Mutations in a nanobody against a Lactobacillaceae cell division protein

The nanobody covers a surface of strands and loops on its target, a cell division protein from Lactobacillaceae, of which the sequence shown may be one domain. Hydrophobic side chains lie there beside several basic and polar ones. Every structure and binding outcome described here is computed, not measured.

Target sequence: MEIVRQGDLIWIDAEPHAGREQGGHNPQKGNIRRPMLVISTSQYYRNTGLIIGMPITHKKYSRIDILIPLEDPKSGINGSVITYQMQNFDFQARHGKIVGKVNHHFIQQILPIAVGAFGIDL

Starting nanobody: QVQLQESGGGLVQAGGSLRLSCAASGSINSDILMGWYRQAPGKQRELVAVILLVSTRYADSVKGRFTISRDNAKNTVYLQMDSLRPEDTAVYYCNAEDLFDPDFDYWGQGTQVTVSS

Co-folded model of the target and the binder:
Amino acid sequence: MEIVRQGDLIWIDAEPHAGREQGGHNPQKGNIRRPMLVISTSQYYRNTGLIIGMPITHKKYSRIDILIPLEDPKSGINGSVITYQMQNFDFQARHGKIVGKVNHHFIQQILPIAVGAFGIDL
Amino acid sequence: QVQLQESGGGLVQAGGSLRLSCAASGSINSDILMGWYRQAPGKQRELVAVILLVSTRYADSVKGRFTISRDNAKNTVYLQMDSLRPEDTAVYYCNAEDLFDPDFDYWGQGTQVTVSS
């Protein structure tokens, strides 16, 4: 069984917006797949079958700091990580496919942003 | 479908101020990257400022002088331009891009800003 790890680049069935363009008139568009950066650990995946990831846009937006540019020539993923969105998905049920991996330095850049969304409001 | 309408351009003396507005005729949500670009005669269009959520970025040439902001209730983005210089003379364009939909990329018609020395 393939294990999903922190820093993996995946393609996964994700349908953030249901609409006619996403499958109403075109059967080939019924399963919208999107690239995602996995930020959850391999232990989380082993224990739950779930991943937590950040979606990747199709375009680089180096001009704004909450969008982190990402280029992975091996997988062909080229765009920006949307660091203010974290999505919790069942990897197998959404037909996830691992296509690449970012280096450790990139995770060190991303993970503090993700953690910054959590805390105690007092 | 979104239409963008810029306003607030005009003629101003150097050192003066202008406030540009960009009113959107469609829903603008938090996943829409809004921006101001400018094009002087004989030059390529260049970034001035962008805003996504509360994050902003400015071209180096306008930092400290220009401020981008937005009012989600009014569906409007502003560019406050202070300490204007003759080199700020250009047509200013508003842009709206959706991070998820590559076909959502709309531009206004532009508003002229002229800064006299």
């Amino acid at each position: 069984m393939e294990i999903v790890r922190q820093g993996d680049l995946i393609w996964i069935d994700a349908e953030p917006h249901a609409g006619r363009e996403q499958g109403g008139h075109n059967p080939q568009k019924g399963n919208i797949r999107r690239p995602m950066l996995v930020i959850s650990t391999s232990q989380y995946y082993r224990n739950t079958g779930l991943i937590i990831g950040m979606p990747i846009t199709h375009k680089k937006y180096s001009r704004i700091d909450i969008l982190i540019p990402l280029e992975d020539p091996k997988s062909g993923i080229n765009g920006s990580v949307i660091t203010y969105q974290m999505q919790n998905f069942d990897f197998q049920a959404r037909h996830g496919k691992i296509v690449g991996k970012v280096n450790h330095h990139f995770i060190q850049q991303i993970l503090p942003i993700a953690v910054g969304a959590f805390g105690i409001d007092l | 479908q979104v239409q963008l309408q810029e306003s607030g351009g005009g003629l101003v003396q150097a050192g003066g101020s202008l406030r540009l507005s960009c009113a959107a005729s469609g829903s603008i949500n938090s996943d829409i990257l809004m921006g101001w670009y400018r094009q002087a005669p004989g030059k390529q269009r260049e970034l001035v400022a962008v805003i996504l959520l509360v994050s902003t970025r400015y071209a180096d040439s306008v930092k400290g002088r220009f401020t981008i902001s937005r009012d989600n209730a009014k569906n409007t983005v502003y560019l406050q331009m202070d300490s204007l210089r003759p080199e700020d003379t250009a047509v200013y364009y508003c842009n709206a891009e959706d991070l998820f939909d590559p076909d959502f990329d709309y531009w206004g018609q532009g508003t002229q800003v002229t800064v006299s020395s």

Numbering runs sequentially along each chain and follows no antibody scheme. Target residues are marked as such, and all others belong to the binder. Initially, CDR1 reaches target Tyr61 and Gln85, CDR2 lies over target Ile64, Ile66, Leu67 and Tyr84, and CDR3 contacts target Pro55, Thr57, Lys59 and Ile82. Each trial mutates the best design so far, called the reference, and is compared with it.

Trial 1. For the variant with asparagine in place of Leu52 and isoleucine in place of Leu53, predicted binding deteriorates. In the reference, Leu52 nestles among target Ile64, Ile66, Leu67 and Tyr84, and Leu53 also meets that tyrosine. The variant has no reliable pose, but a polar amide plausibly suits this hydrophobic patch poorly.

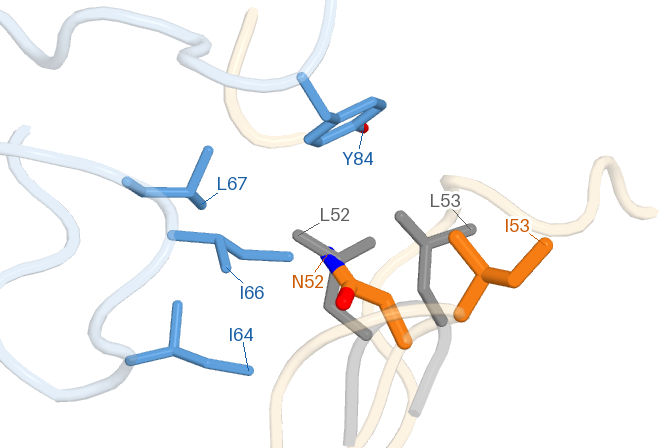
Asn52 and Ile53 overlaid on the reference pose near target Ile64, Ile66, Leu67 and Tyr84, with old side chains gray, new ones orange and target residues blue. Dashes in these pictures mark polar contacts in a single prediction; the description keeps to bonds found in a majority of the models.

Trial 2. The binder receives arginine in place of Ser30, methionine in place of Leu33, lysine in place of Leu53 and glutamate in place of Asp101. The predicted result is impaired binding. Leu33 and Leu53 originally rest on target Tyr61 and Tyr84, respectively, while the other two make little contact. Added positive charge may be unwelcome on a surface with basic residues, although the variant's placement is too uncertain to tell.

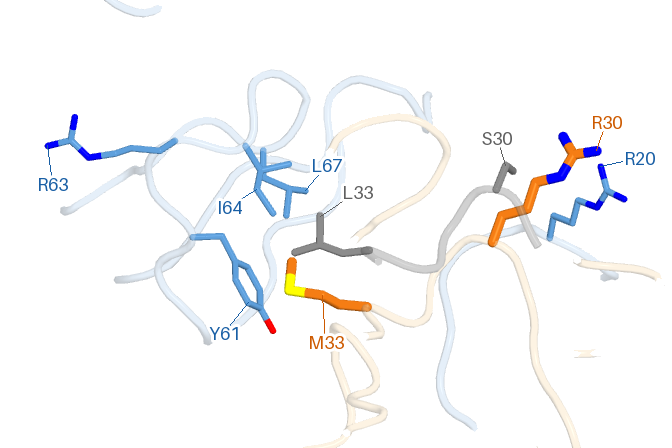
Met33 and Arg30 with target Arg20, Tyr61 and Arg63.

Trial 3. Threonine in place of both Ser30 and Asp98, with isoleucine in place of both Leu33 and Glu97, yields a looser predicted binder. Glu97 forms salt bridges with target Lys59 and Arg63 and a hydrogen bond to target Tyr61. Isoleucine can make none of these, a likely cost, though no dependable pose is available to check.

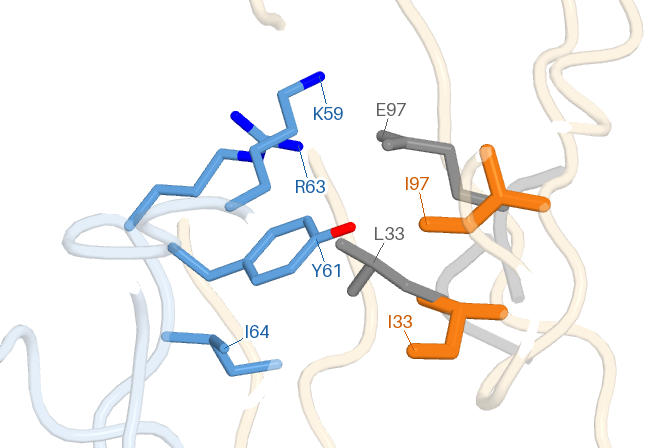
Ile97 and Ile33 overlaid on the reference pose near target Lys59, Tyr61 and Arg63.

Trial 4. With phenylalanine in place of Leu52, lysine in place of Ser55 and asparagine in place of Phe100, predicted affinity goes down. The model cannot place this variant confidently. The mutations enlarge the residue on the hydrophobic patch, replace the hydroxyl bonded to target Asp65 and remove the ring lying on target Pro55 and Ile82. Any could contribute.

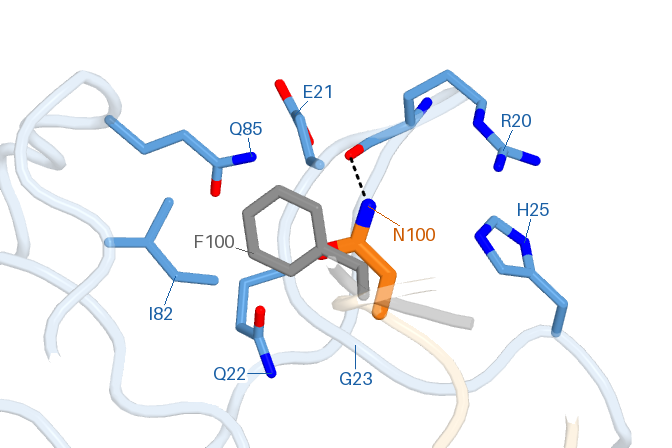
Asn100 with target Gln22, Ile82 and Gln85.

Trial 5. With valine in place of Leu33, leucine in place of Phe100, aspartate in place of Pro102 and tyrosine in place of Phe104, predicted binding improves. Leu100 keeps the backbone hydrogen bond to target Arg34 and the contacts with target Pro55 and Ile82, and now also packs against target Arg34 and Thr57. Where proline only rested on target His58, Asp102 adds a hydrogen bond to it and a salt bridge to target Lys59. Val33 still meets target Tyr61, and Tyr104 makes no lasting contact.

Elsewhere, Asp60 gains a salt bridge to target Arg63, and the Asp98 backbone bonds to target Lys59. Closer packing and complementary charge may both help. All four mutations enter the reference.

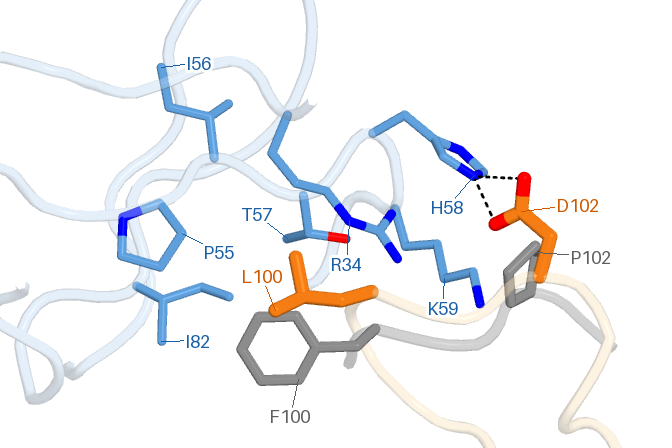
Leu100 and Asp102 with target Arg34, Pro55, Thr57, His58 and Lys59.

Trial 6. The binder receives threonine in place of both Ser30 and Ser55, glycine in place of Leu52 and glutamate in place of Leu53. Severe impairment of binding is predicted. No trustworthy pose emerges. Removing one leucine side chain and swapping the other for a charge probably strips the hydrophobic cover from target Ile66 and Tyr84.

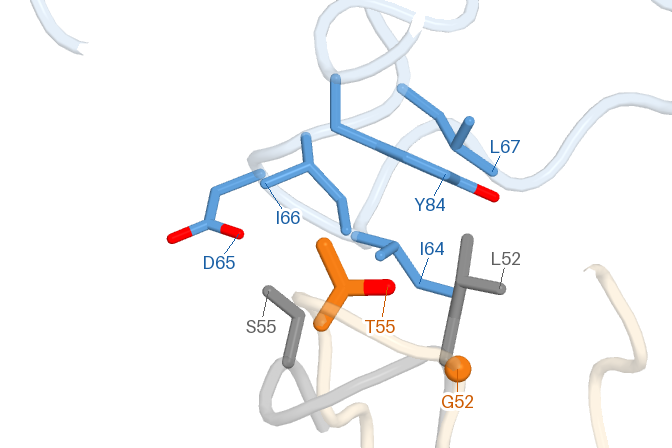
Thr55 and Gly52 overlaid on the reference pose near target Asp65, Ile66 and Tyr84.

Trial 7. Alanine in place of Leu53, lysine in place of Leu99, phenylalanine in place of Leu100 and methionine in place of Asp102 yield a much looser predicted binder. Leu99 lies among target Thr57, Tyr61, Leu67 and Ile82, where a charge would be costly to bury, and methionine cannot preserve the salt bridge to target Lys59. Both explanations are tentative because the binding mode is unresolved.

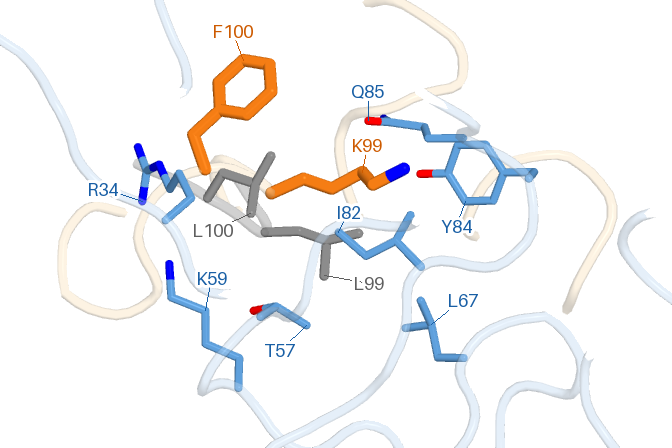
Lys99 and Phe100 overlaid on the reference pose near target Arg34, Thr57, Leu67 and Ile82.

Trial 8. With aspartate in place of both Arg57 and Glu97, predicted affinity goes up. Arg57 bonds to the backbone of target Arg63 but brings two positive charges together. Asp57 trades that arrangement for a salt bridge. The shorter Asp97 retains the salt bridge to target Lys59 and the hydrogen bond to target Tyr61. The charge reversal is the likelier source of the gain, though it is not tested alone. Both mutations are carried forward.

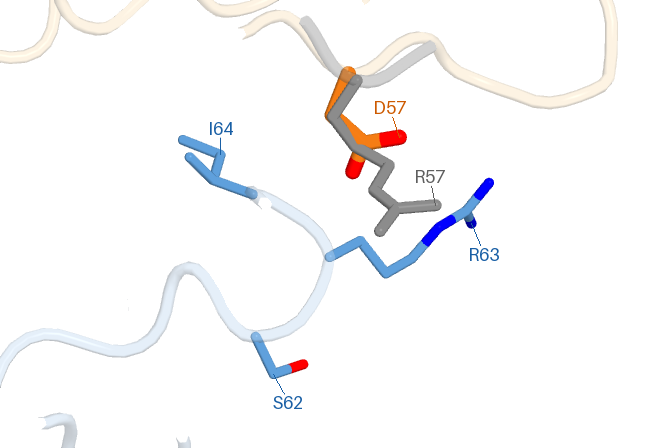
Asp57 with target Ser62, Arg63 and Ile64.

Trial 9. For the variant with isoleucine in place of Ser30 and asparagine in place of both Asp31 and Asp105, predicted binding improves. Ile30 keeps the backbone hydrogen bond to target Tyr84 and packs against that residue, whereas serine leaned on target Arg20. Asn31, whose amide can both donate and accept hydrogen bonds, engages target Tyr84 as well as target Gln85. Asn105 stays clear of the interface. Fuller engagement of the tyrosine may explain the gain, and all three mutations join the reference.

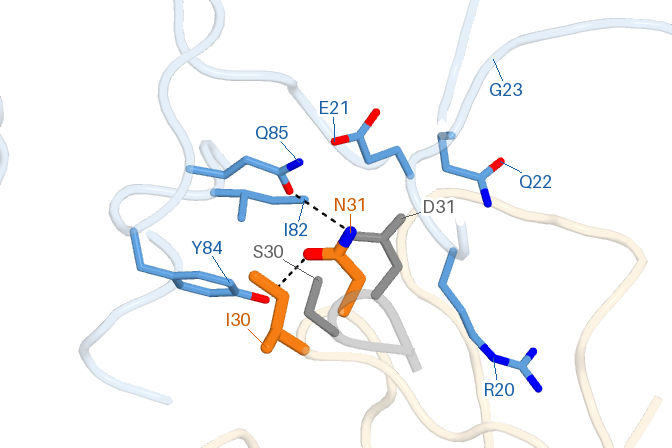
Asn31 and Ile30 with target Arg20, Tyr84 and Gln85.

Trial 10. The binder receives alanine in place of Leu52 and tyrosine in place of Leu99. Predicted binding is sharply impaired. Both leucines contact target Leu67 and several of its neighbors. Alanine may leave a gap and tyrosine may crowd its site, but the modeled complex is too uncertain to confirm either.

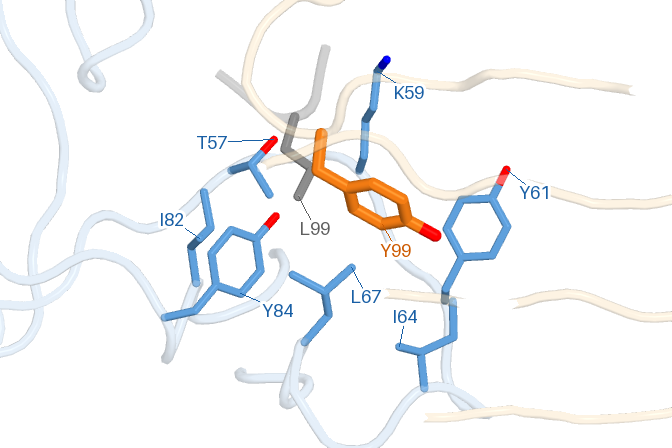
Tyr99 with target Thr57, Tyr61, Leu67 and Ile82.

Trial 11. Glutamate in place of Asp98 and leucine in place of Tyr104 yield a looser predicted binder. Glu98 hydrogen bonds to target Gln22 and Gly23, replacing a backbone bond to target Lys59, while Leu104 only grazes target Gly24. CDR1 also rearranges: Asn31 gains new bonds but releases target Gln85, and Ile30 loses its hold on target Tyr84. The new hydrogen bonds apparently fail to offset these losses.

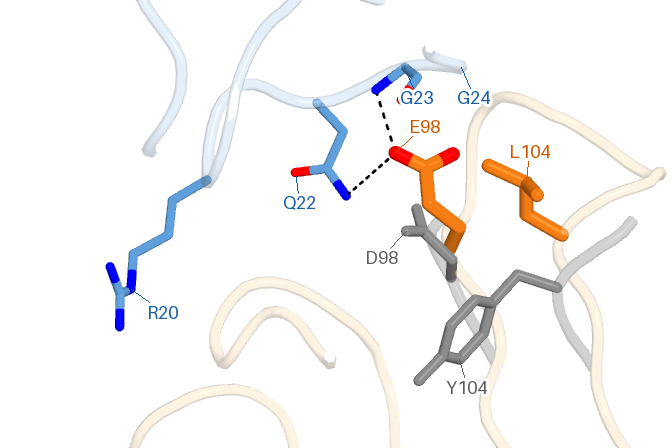
Glu98 and Leu104 with target Gln22, Gly23 and Gly24.

Trial 12. With alanine in place of Leu53, histidine in place of Ser55, arginine in place of Tyr58 and isoleucine in place of Tyr104, predicted affinity falls steeply. Ala53 no longer reaches target Ile66 or Tyr84, the clearest loss. His55 preserves the hydrogen bond to target Asp65, and Ile104 merely brushes target Lys59. Arg58 keeps its backbone bond to target Arg63, though its positive charge may be unfavorable there.

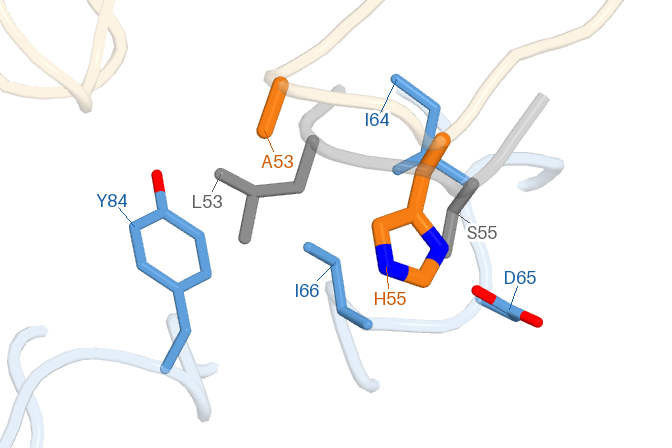
His55 and Ala53 with target Asp65, Ile66 and Tyr84.

Trial 13. For the variant with glycine in place of Leu100 and alanine in place of Asp102, predicted binding deteriorates greatly. Gly100 retains the backbone bond to target Arg34 but loses all packing against target Gln22, Pro55, Thr57 and Ile82. Ala102 gives up the hydrogen bond and packing with target His58. The backbone bond alone seems insufficient to anchor this end of CDR3.

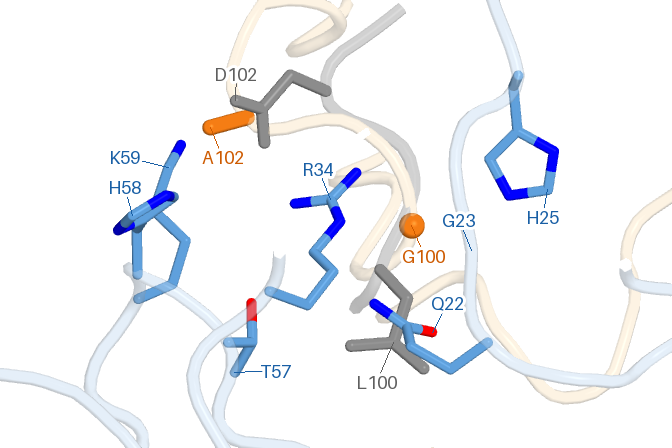
Gly100 and Ala102 with target Gln22, Arg34, Thr57 and His58.

Trial 14. The binder receives valine in place of Ile28, proline in place of Leu52, leucine in place of Ser55 and phenylalanine in place of Tyr104. A large impairment of binding is predicted. No credible pose is found. Ile28 and Tyr104 make little contact, so suspicion falls on CDR2, where proline could distort the backbone and leucine lacks a hydroxyl for target Asp65.

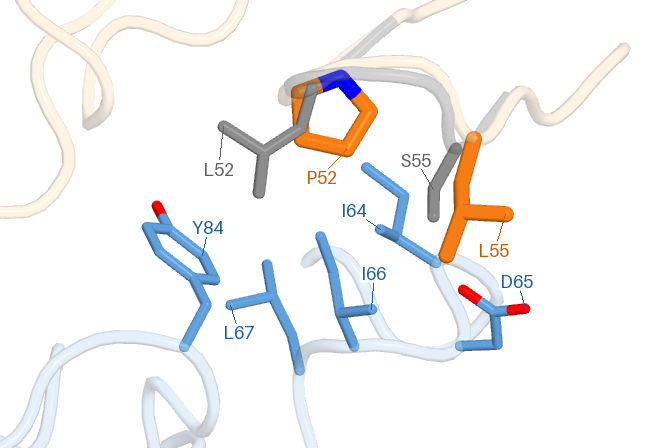
Pro52 and Leu55 overlaid on the reference pose near target Ile64, Asp65, Ile66 and Tyr84.

Trial 15. Arginine in place of Asn31, leucine in place of Val33 and phenylalanine in place of Leu100 yield a far looser predicted binder. Arg31 rests on target Tyr84 without either of asparagine's hydrogen bonds, and Ile30 loses that tyrosine. Leu33 still meets target Tyr61. Phe100 gains target Gln85 but loses target Gln22 and Thr57 and the backbone bond to target Arg34. Since phenylalanine makes that bond in the starting design, the ring alone is unlikely to explain its loss.

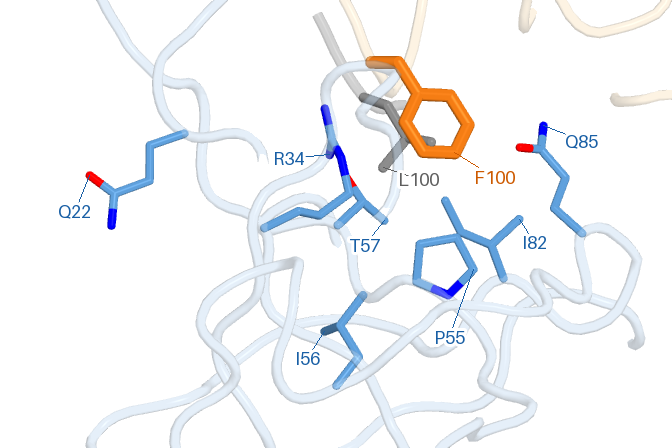
Phe100 with target Arg34, Pro55, Ile82 and Gln85.

Trial 16. With glycine in place of Val33 and phenylalanine in place of Tyr104, predicted affinity drops markedly. Gly33 scarcely reaches target Tyr61, and Phe104 only skims target Lys59. Asp97 and Asp101 gain backbone bonds and Asp57 gains packing, so the contacts do not fully explain the decline. Lost cover on the tyrosine and greater backbone flexibility are possible causes.

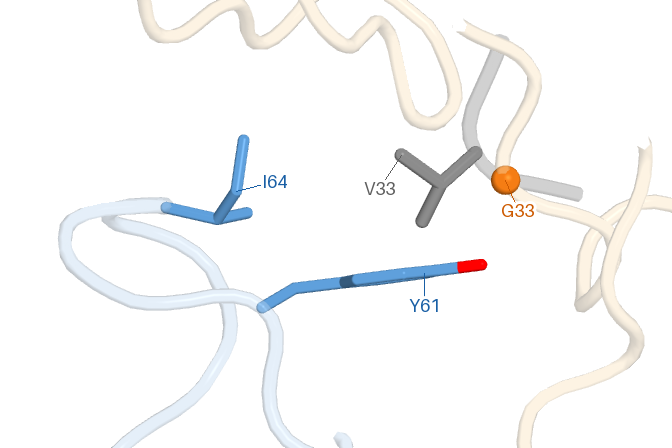
Gly33 with target Tyr61 and Ile64.

The best design is the reference from trial 9, which also carries the mutations of trials 5 and 8. It is predicted to bind far better than the starting nanobody, with moderate confidence in the modeled interface.

Final nanobody: QVQLQESGGGLVQAGGSLRLSCAASGSININIVMGWYRQAPGKQRELVAVILLVSTDYADSVKGRFTISRDNAKNTVYLQMDSLRPEDTAVYYCNADDLLDDDYNYWGQGTQVTVSS

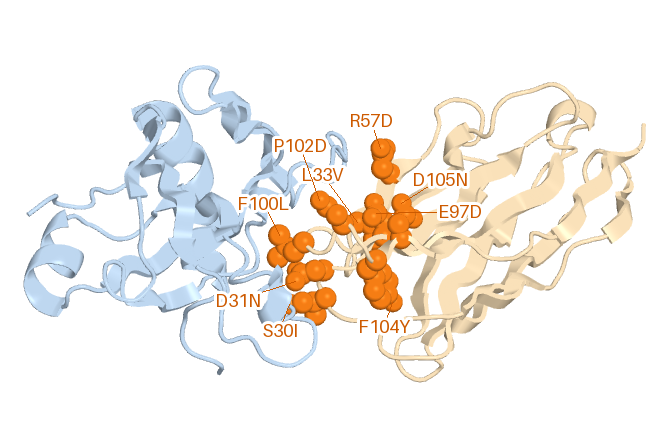
The final complex, with the target pale blue, the binder pale orange and side chains that differ from the start as orange spheres.

Because mutations always come in groups, preferences at single positions remain inferences. The predictions favor an aliphatic center: Leu52 and Leu53 over the patch around target Ile66 and Tyr84, Leu99 and Leu100 around target Thr57 and Ile82, and Val33 against target Tyr61. Around it, they favor acidic side chains, with Asp57 and Asp60 facing target Arg63, Asp97 facing target Lys59 and Tyr61, and Asp102 bonded to target His58. Ile30 and Asn31 supply packing and hydrogen bonds at target Tyr84 and Gln85, while the small, polar Ser55 serves target Asp65. The predictions disfavor shrinking the hydrophobic anchors to glycine or alanine, replacing them with polar or charged residues, adding aromatic bulk at positions 52 or 99, and placing positive charge near target Arg63.